# Minibinder variants against a Bacillaceae DUF2268 domain-containing protein

Target sequence: MPIVSTSTWTEPKEISRYLARYFKKLKEKEYMELLFNYGMCPPSLMFIKELEEMKKRQVWKKVKAHYEKLKKAWNGPDVAVLVLPSNPRNRKMQREFNGRAGVAFTDKLFVFMTSHTSDEEMLAVLTHEYHHVCRLKAINKSDETITLLDAMMMEGLAERAVEEYCGKKYLAPWTNYYTIEEAKKMWEKHVKPYYNLHADEKKYDQLLFGQNWYPEMMGYNIGYHLVTSCMKPHTLTTTQLLPLSTNTILKKSAFQL

Starting binder: DYSIFFLYGKFHAEMHRLFRQAEKAMKAFEETDDADEAEEARLRKEINSLLSQLNAVRDAHYE

Predicted starting complex, target first:
Amino acid sequence: MPIVSTSTWTEPKEISRYLARYFKKLKEKEYMELLFNYGMCPPSLMFIKELEEMKKRQVWKKVKAHYEKLKKAWNGPDVAVLVLPSNPRNRKMQREFNGRAGVAFTDKLFVFMTSHTSDEEMLAVLTHEYHHVCRLKAINKSDETITLLDAMMMEGLAERAVEEYCGKKYLAPWTNYYTIEEAKKMWEKHVKPYYNLHADEKKYDQLLFGQNWYPEMMGYNIGYHLVTSCMKPHTLTTTQLLPLSTNTILKKSAFQL
Amino acid sequence: DYSIFFLYGKFHAEMHRLFRQAEKAMKAFEETDDADEAEEARLRKEINSLLSQLNAVRDAHYE
């Protein structure tokens, strides 16, 4: 079943055991530590309390309906989708992201939320993360083989999908940090010579997230504007863009190598 | 006490880099033949080192 019945995980002591099947060969301490770092609420009475509030809102029904819509539209693979509580006591996560987080693997996808995370915010996480799964499949690449340009475009495509399926107000903040004209300047000045870097190089992350003296979230913002400039003049949807090569999308955009 | 998913500033890129490294190591570990005990031990040690580094960045994050 694509949507995992995490709504039934009502015993804190059993939660780590239920998760074991999603992490081959890793020990409990290892995969639980990873999930805590992604923002999962520790198994506890608080976890159960958040879970019960999510049940009252019919979160799993809403996730299932949205997942099936995306999978059909994008001809996407089956992946296990686990919706789990995030830690409501993490003040930064609550204030900056309203309790939401997500992470996608090849065969599974996690969505973390609190009872205060809205349906639209939760579905935006699902939309964003599932798009990554579908895009990597469509371009036949992995996290180890994508270039900086691929990554920037993936983040732009995922946010365009959030806008199309969830609405403009659920876009990530970095989509509005800079104008397209500023994004073009940042591309020419900082990013263009390094478009083919791989993720193991520190410069990749510095340009993508805007470390050191670079503009904050620079690569993410450029990716958003690049994809937007491809979509609007050609009246393209995220479904139509999904299978296009990185080079094809670039050629149709307002950006140039 | 911050989640690392949407951390700000100088730790954000490091967290994502560490996550990618951990995920790569975990994938390699899952694909390693159980009979290759030396490689399994090496990858498990690498995974645990990366998890410790993630915890350290998370715990050190302050304004």

Every structure and binding outcome here came from prediction, not measurement.

## Round 1

With Tyr2→Thr and Asn55→Thr, the complex was predicted to be about as tight as with the starting binder, which remained the template. Neither residue at position 2 held a steady contact. The pose shifted, but Thr55 preserved the hydrogen bonds to target Glu33 and Asn37, suggesting that a hydroxyl could replace the amide.

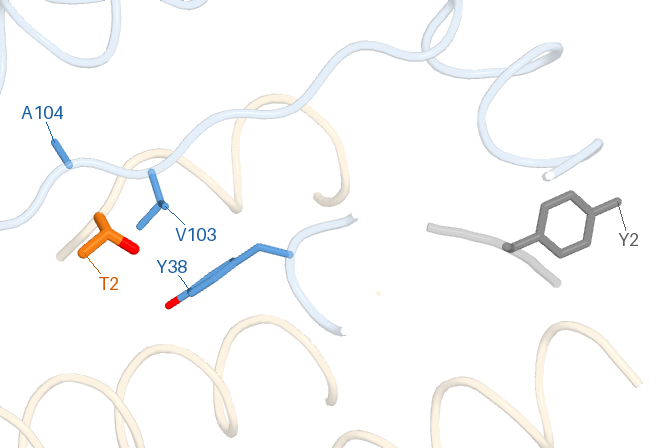
Tyr2→Thr (old side chain gray, new orange), with target Tyr38, Val103 and Ala104 in blue. These views use one predicted model apiece and draw its polar contacts as dashes; a bond that most other predictions lack is treated as absent in the text.

## Round 2

The binder bearing Ala13→Ile underperformed the template in the prediction. Ala13, in the first helix, had nestled against target Asp205, Phe209 and Gln211. The variant could not be placed reliably, perhaps because a branched side chain needed more room.

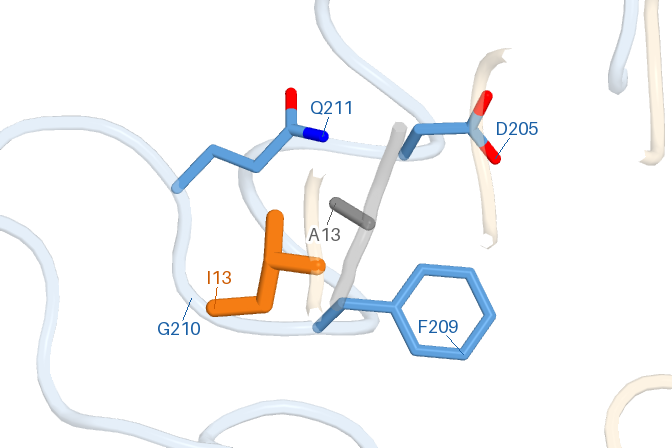
Ala13→Ile, with target Asp205, Phe209 and Gln211.

## Round 3

Phe5→Ala shifted predicted binding favorably and was carried forward. In the binder's N-terminal loop, Phe5 had only grazed target Arg100, Ala101, Gly102 and Glu129. In a shifted pose, Ala5 lay against target Phe105 and formed a backbone hydrogen bond with target Ala104. Removing the ring may have let the main chain settle against this target strand.

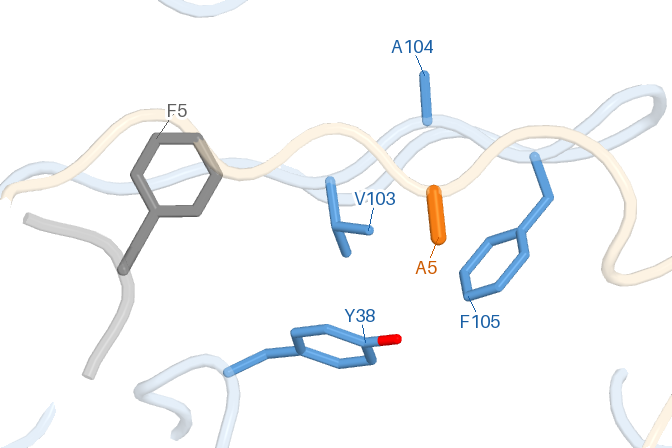
Phe5→Ala, with target Val103, Ala104 and Phe105.

## Round 4

Given Lys10→Arg, predicted binding dropped sharply. Lys10, in a binder loop, had only brushed target Glu216, and the variant had no dependable pose. The swap preserved the charge, and so faint a contact did not explain the loss.

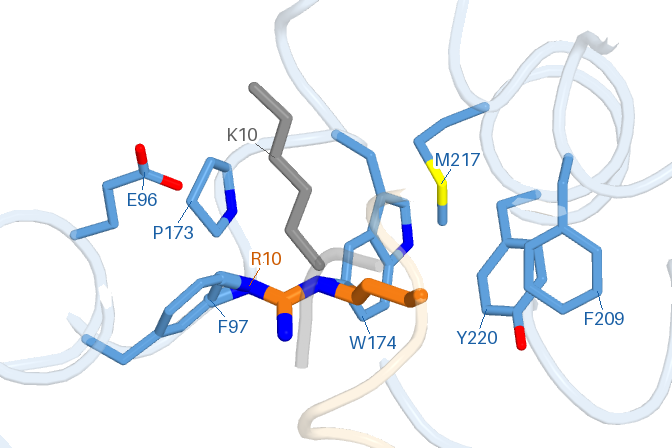
Lys10→Arg, with target Phe97, Trp174 and Phe209.

## Round 5

With Arg20→Ala and Glu63→Leu, the modelled complex was likely far looser, and its pose was uncertain. Binder Arg20 had touched target Ala199 and formed a salt bridge with target Asp205, whereas the terminal Glu63 scarcely reached target Asn90. Losing the bridge seemed the likelier cause, though neither swap was tested alone.

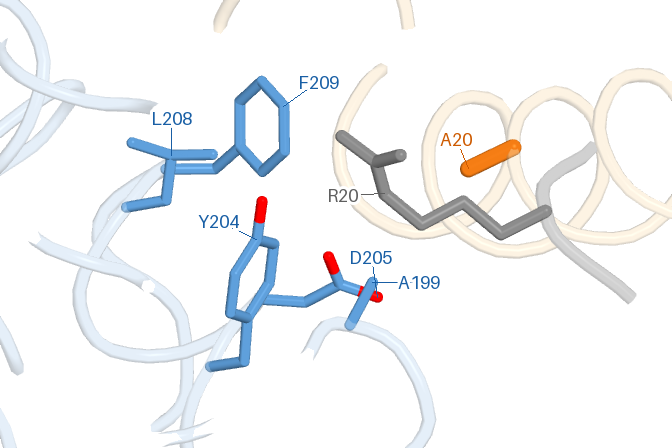
Arg20→Ala, with target Ala199, Tyr204 and Asp205.

## Round 6

Assessed with Phe19→Ser and Leu51→Arg, the binder fell far below the template in predicted binding and lacked a reliable pose. From opposite helices, Phe19 had covered target Asn37 and Tyr38, and Leu51 target Glu30, Glu33 and Leu34. Polar replacements probably broke up this shared hydrophobic face.

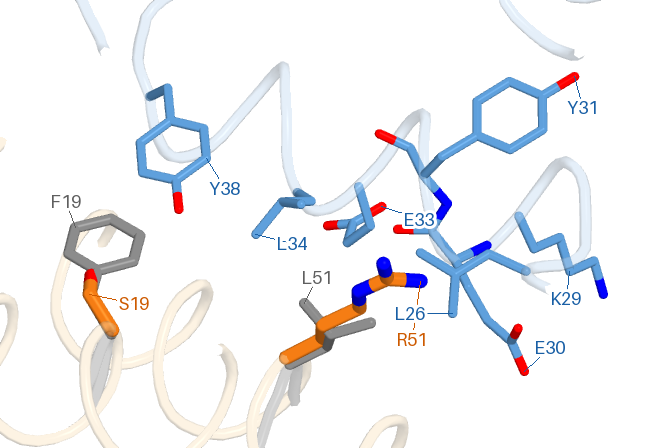
Phe19→Ser and Leu51→Arg, with target Glu30, Leu34 and Tyr38.

## Round 7

Placed in the template, Glu40→Lys and Tyr62→Phe made predicted binding much less favorable and left the pose unresolved. In the second helix, Glu40 had formed a salt bridge with target Lys25, and Tyr62 had rested on target Lys92. The charge reversal plausibly turned attraction into repulsion, although the missing hydroxyl could also have mattered.

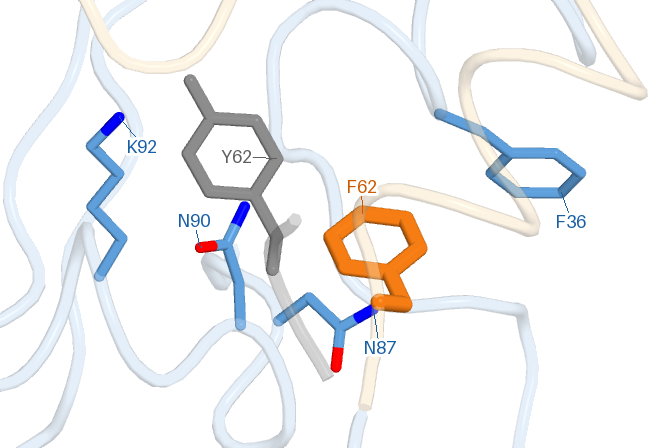
Tyr62→Phe, with target Asn90 and Lys92.

## Round 8

Given Ser3→Asp and Ala5→Leu, computed binding stayed level, and the template was retained. Ser3 had skimmed target Thr106 and Asp143, and Ala5 had engaged target Ala104 and Phe105; neither replacement kept a steady contact. The shifted pose may have compensated, adding a hydrogen bond from binder His16 to target Gln211.

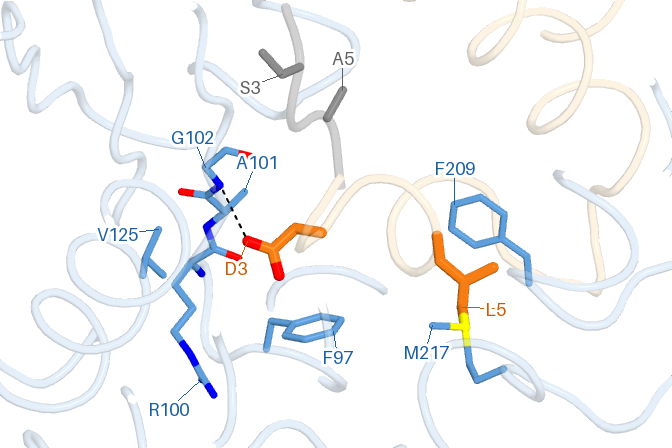
Ser3→Asp and Ala5→Leu, with target Phe97, Arg100 and Gly102.

## Round 9

The complex bearing Ile4→Phe and Phe19→Asp was predicted to be far looser, with no trustworthy pose. Binder Ile4 had paired its backbone with target Phe105 and touched target Thr106 and Leu136. A ring there may have crowded the loop, while Asp19 offered a charge where aromatic packing had met target Asn37 and Tyr38.

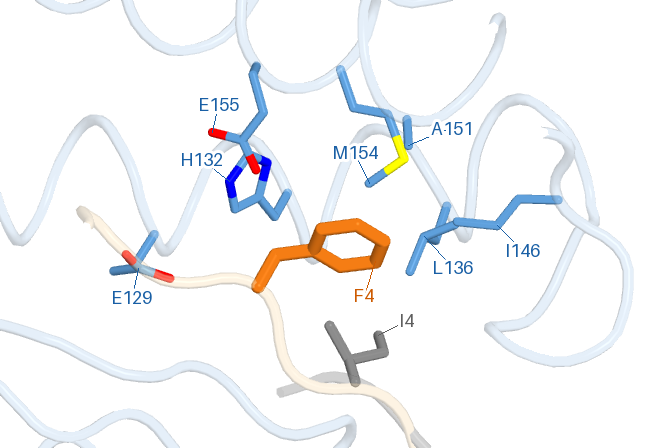
Ile4→Phe, with target His132, Leu136 and Met154.

## Round 10

With Phe19→Ile and Arg58→Met, the binder greatly underperformed the template in the prediction and could not be positioned with confidence. Isoleucine lacked the flat ring that had met target Tyr38, and methionine could not reproduce Arg58's hydrogen bond to target Asn37. Either loss could have been responsible.

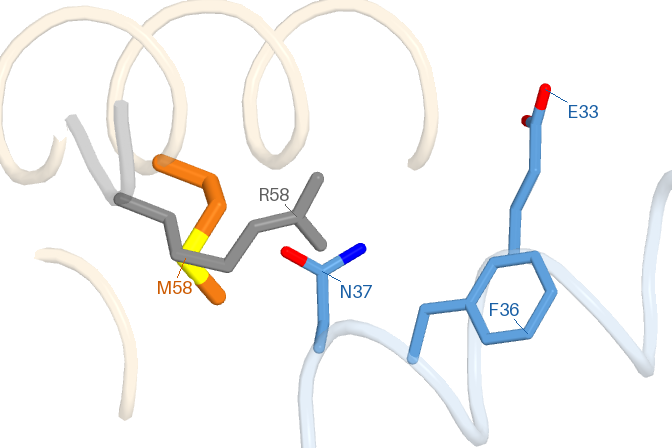
Arg58→Met, with target Glu33, Phe36 and Asn37.

## Round 11

Phe29→Ile and Tyr62→Leu left predicted binding about where it was and were not kept. Ile29 only grazed target Lys25 and Leu26, which Phe29 had lain against, while position 62 moved from target Lys92 to Asn90. New packing in the shifted pose, including binder Phe6 on target Phe97, may have offset the losses.

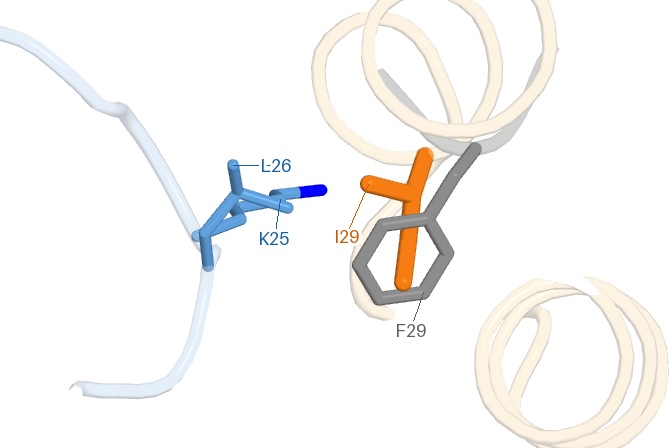
Phe29→Ile, with target Lys25 and Leu26.

## Round 12

Given Tyr2→Lys and Leu51→Tyr, predicted binding fell steeply, and no credible pose emerged. Binder Tyr2 had hardly reached target Asp143, whereas Leu51 had fitted against target Glu30, Glu33 and Leu34. Together with round 6, this suggested that position 51 disfavored larger, more polar residues, though neither round isolated it.

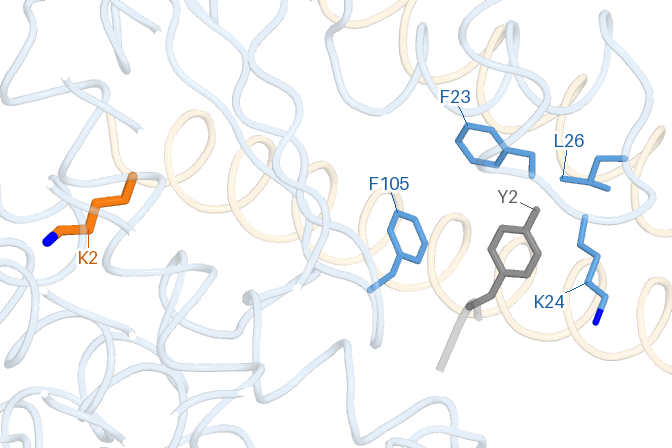
Tyr2→Lys, with target Phe23, Lys24 and Leu26.

## Round 13

With Ala5→Gly and Tyr62→Phe, the modelled complex was likely looser than the template's. The pose shifted, Gly5 lost alanine's hold on target Ala104 and Phe105, and Phe62 met target Asn90 instead of Lys92. Glycine may have made the loop too flexible, but its effect was not separated from its partner's.

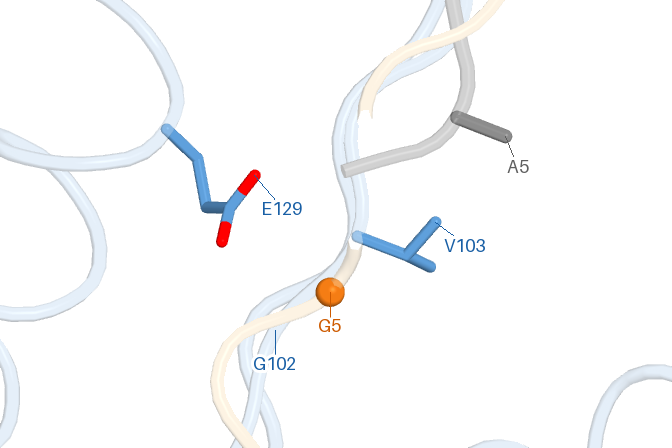
Ala5→Gly, with target Gly102, Val103 and Glu129.

## Round 14

Assessed with Leu7→Pro, the binder was predicted to underperform the template. Leu7, in the binder's short strand, had leaned on target Tyr38; Pro7 made no lasting contact in the altered pose. Proline restricts the backbone and lacks an amide hydrogen, so it probably disturbed the strand too.

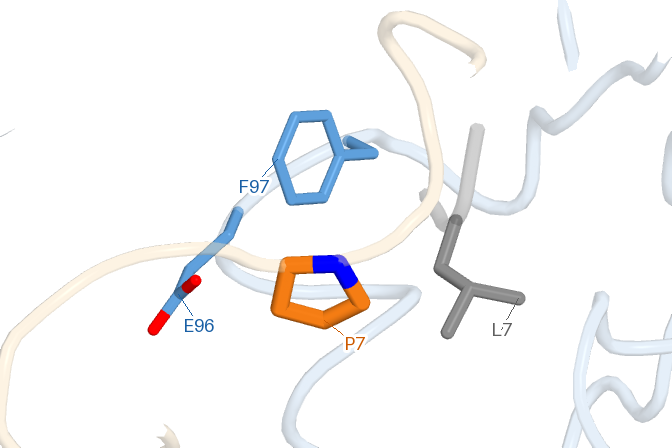
Leu7→Pro, with target Glu96 and Phe97.

## Round 15

Lys10→Ile and Asn55→Ser shifted predicted binding strongly in the binder's favor, and both entered the template. Position 10 traded a faint contact with target Glu216 for faint ones with target Asn37, Tyr38 and Asn90. Ser55 kept the hydrogen bonds to target Glu33 and Asn37 and added a backbone hydrogen bond to the latter.

Elsewhere, binder Tyr2 bonded to the backbone of target Lys24, binder Tyr8 met target Phe97, and binder Leu54 met target Asn37. The smaller serine may have let the second helix sit closer, but the gain belonged to the pair.

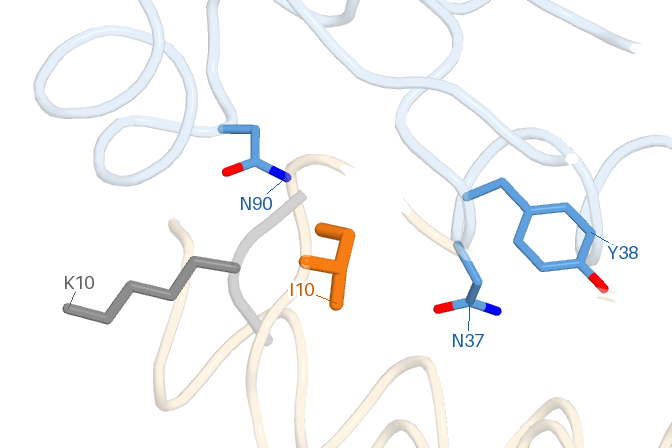
Lys10→Ile, with target Asn37, Tyr38 and Asn90.

## Round 16

Given Phe11→His and Glu23→His, predicted binding rose, and this variant became the template. His11 occupied the same largely aromatic pocket as Phe11, formed by target Phe97, Trp174, Phe209, Met217 and Tyr220. In the first helix, His23 retained glutamate's hydrogen bond to target Tyr38 and added packing against target Tyr38 and Phe105. A ring able to do both might explain the gain, though the swaps were only assessed together.

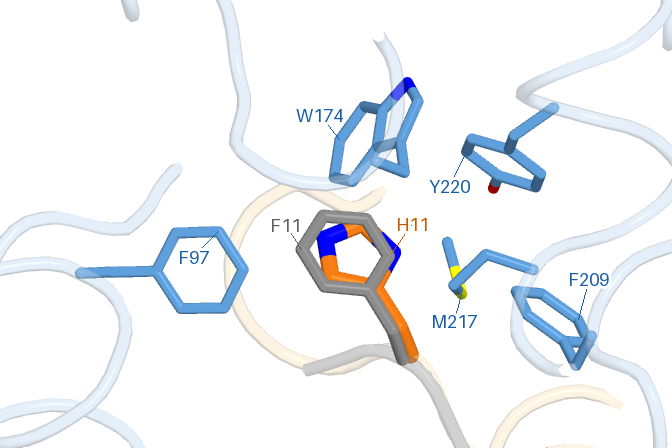
Phe11→His, with target Phe97, Trp174, Phe209, Met217 and Tyr220.

## Round 17

With Arg17→Glu and Arg58→Met, the complex was expected to be far looser. Arg58 had made a salt bridge with target Glu33, a hydrogen bond to target Asn37 and contact with target Phe36; in the shifted pose, Met58 merely brushed that asparagine. Position 17 went from grazing target Asp205 to lying against target Lys202. As in round 10, losing Arg58's polar contacts was a plausible but unisolated cause.

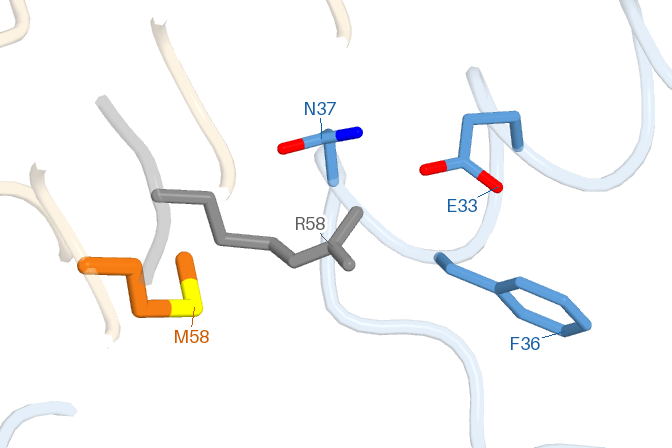
Arg58→Met, with target Glu33, Phe36 and Asn37.

## Round 18

The binder bearing Ile10→Ala fell short of the template in predicted binding. In this template Ile10 rested against target Met93, whereas Ala10 had no steady partner, and contacts at the binder's N-terminus rearranged. Alanine was probably too short to reach the methionine.

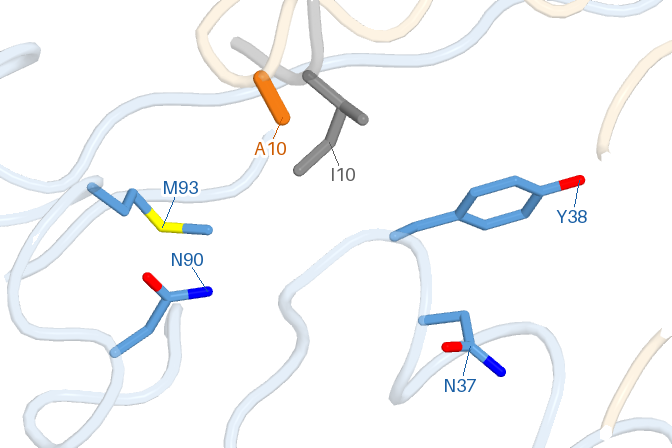
Ile10→Ala, with target Asn37, Tyr38, Asn90 and Met93.

## Final design and target preferences

The best design came from round 16 and carried Phe5→Ala, Lys10→Ile, Phe11→His, Glu23→His and Asn55→Ser. Its predicted binding was far better than the starting binder's, with a confidently modelled interface.

Final binder: DYSIAFLYGIHHAEMHRLFRQAHKAMKAFEETDDADEAEEARLRKEINSLLSQLSAVRDAHYE

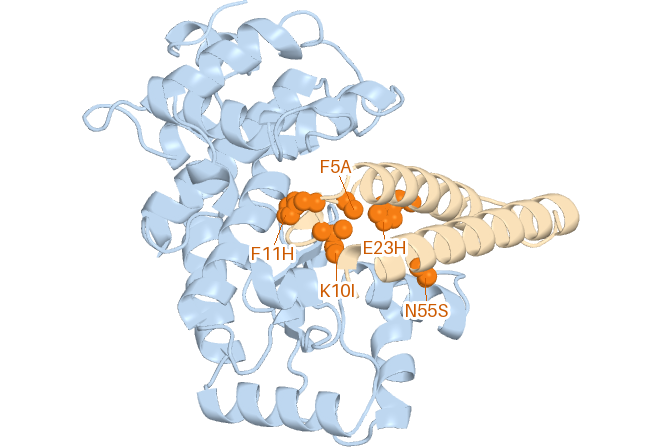
The final complex, with the target pale blue, the binder pale orange and the changed side chains as orange spheres.

In the binder's N-terminal segment, the predictions favored alanine at 5, isoleucine at 10 and a strand whose Phe6 and Tyr8 paired with the backbone of target Ala104 and Gly102. A ring at binder position 11 filled the aromatic pocket.

Along the binder's helices, they favored a small residue at 13, hydrophobic packing from Phe19 and Leu51, and hydrogen-bonding side chains at 23 and 55, with histidine and serine in the best combination. Binder Arg20, Glu40 and Arg58 complemented target Asp205, Lys25 and Glu33, respectively.

Single swaps argued against phenylalanine at 5, proline at 7, arginine or alanine at 10, and isoleucine at 13. With less certainty, because those swaps came in pairs, the predictions also disfavored replacing binder Phe19, Leu51, Arg20 or Arg58, or reversing the charge of Glu40.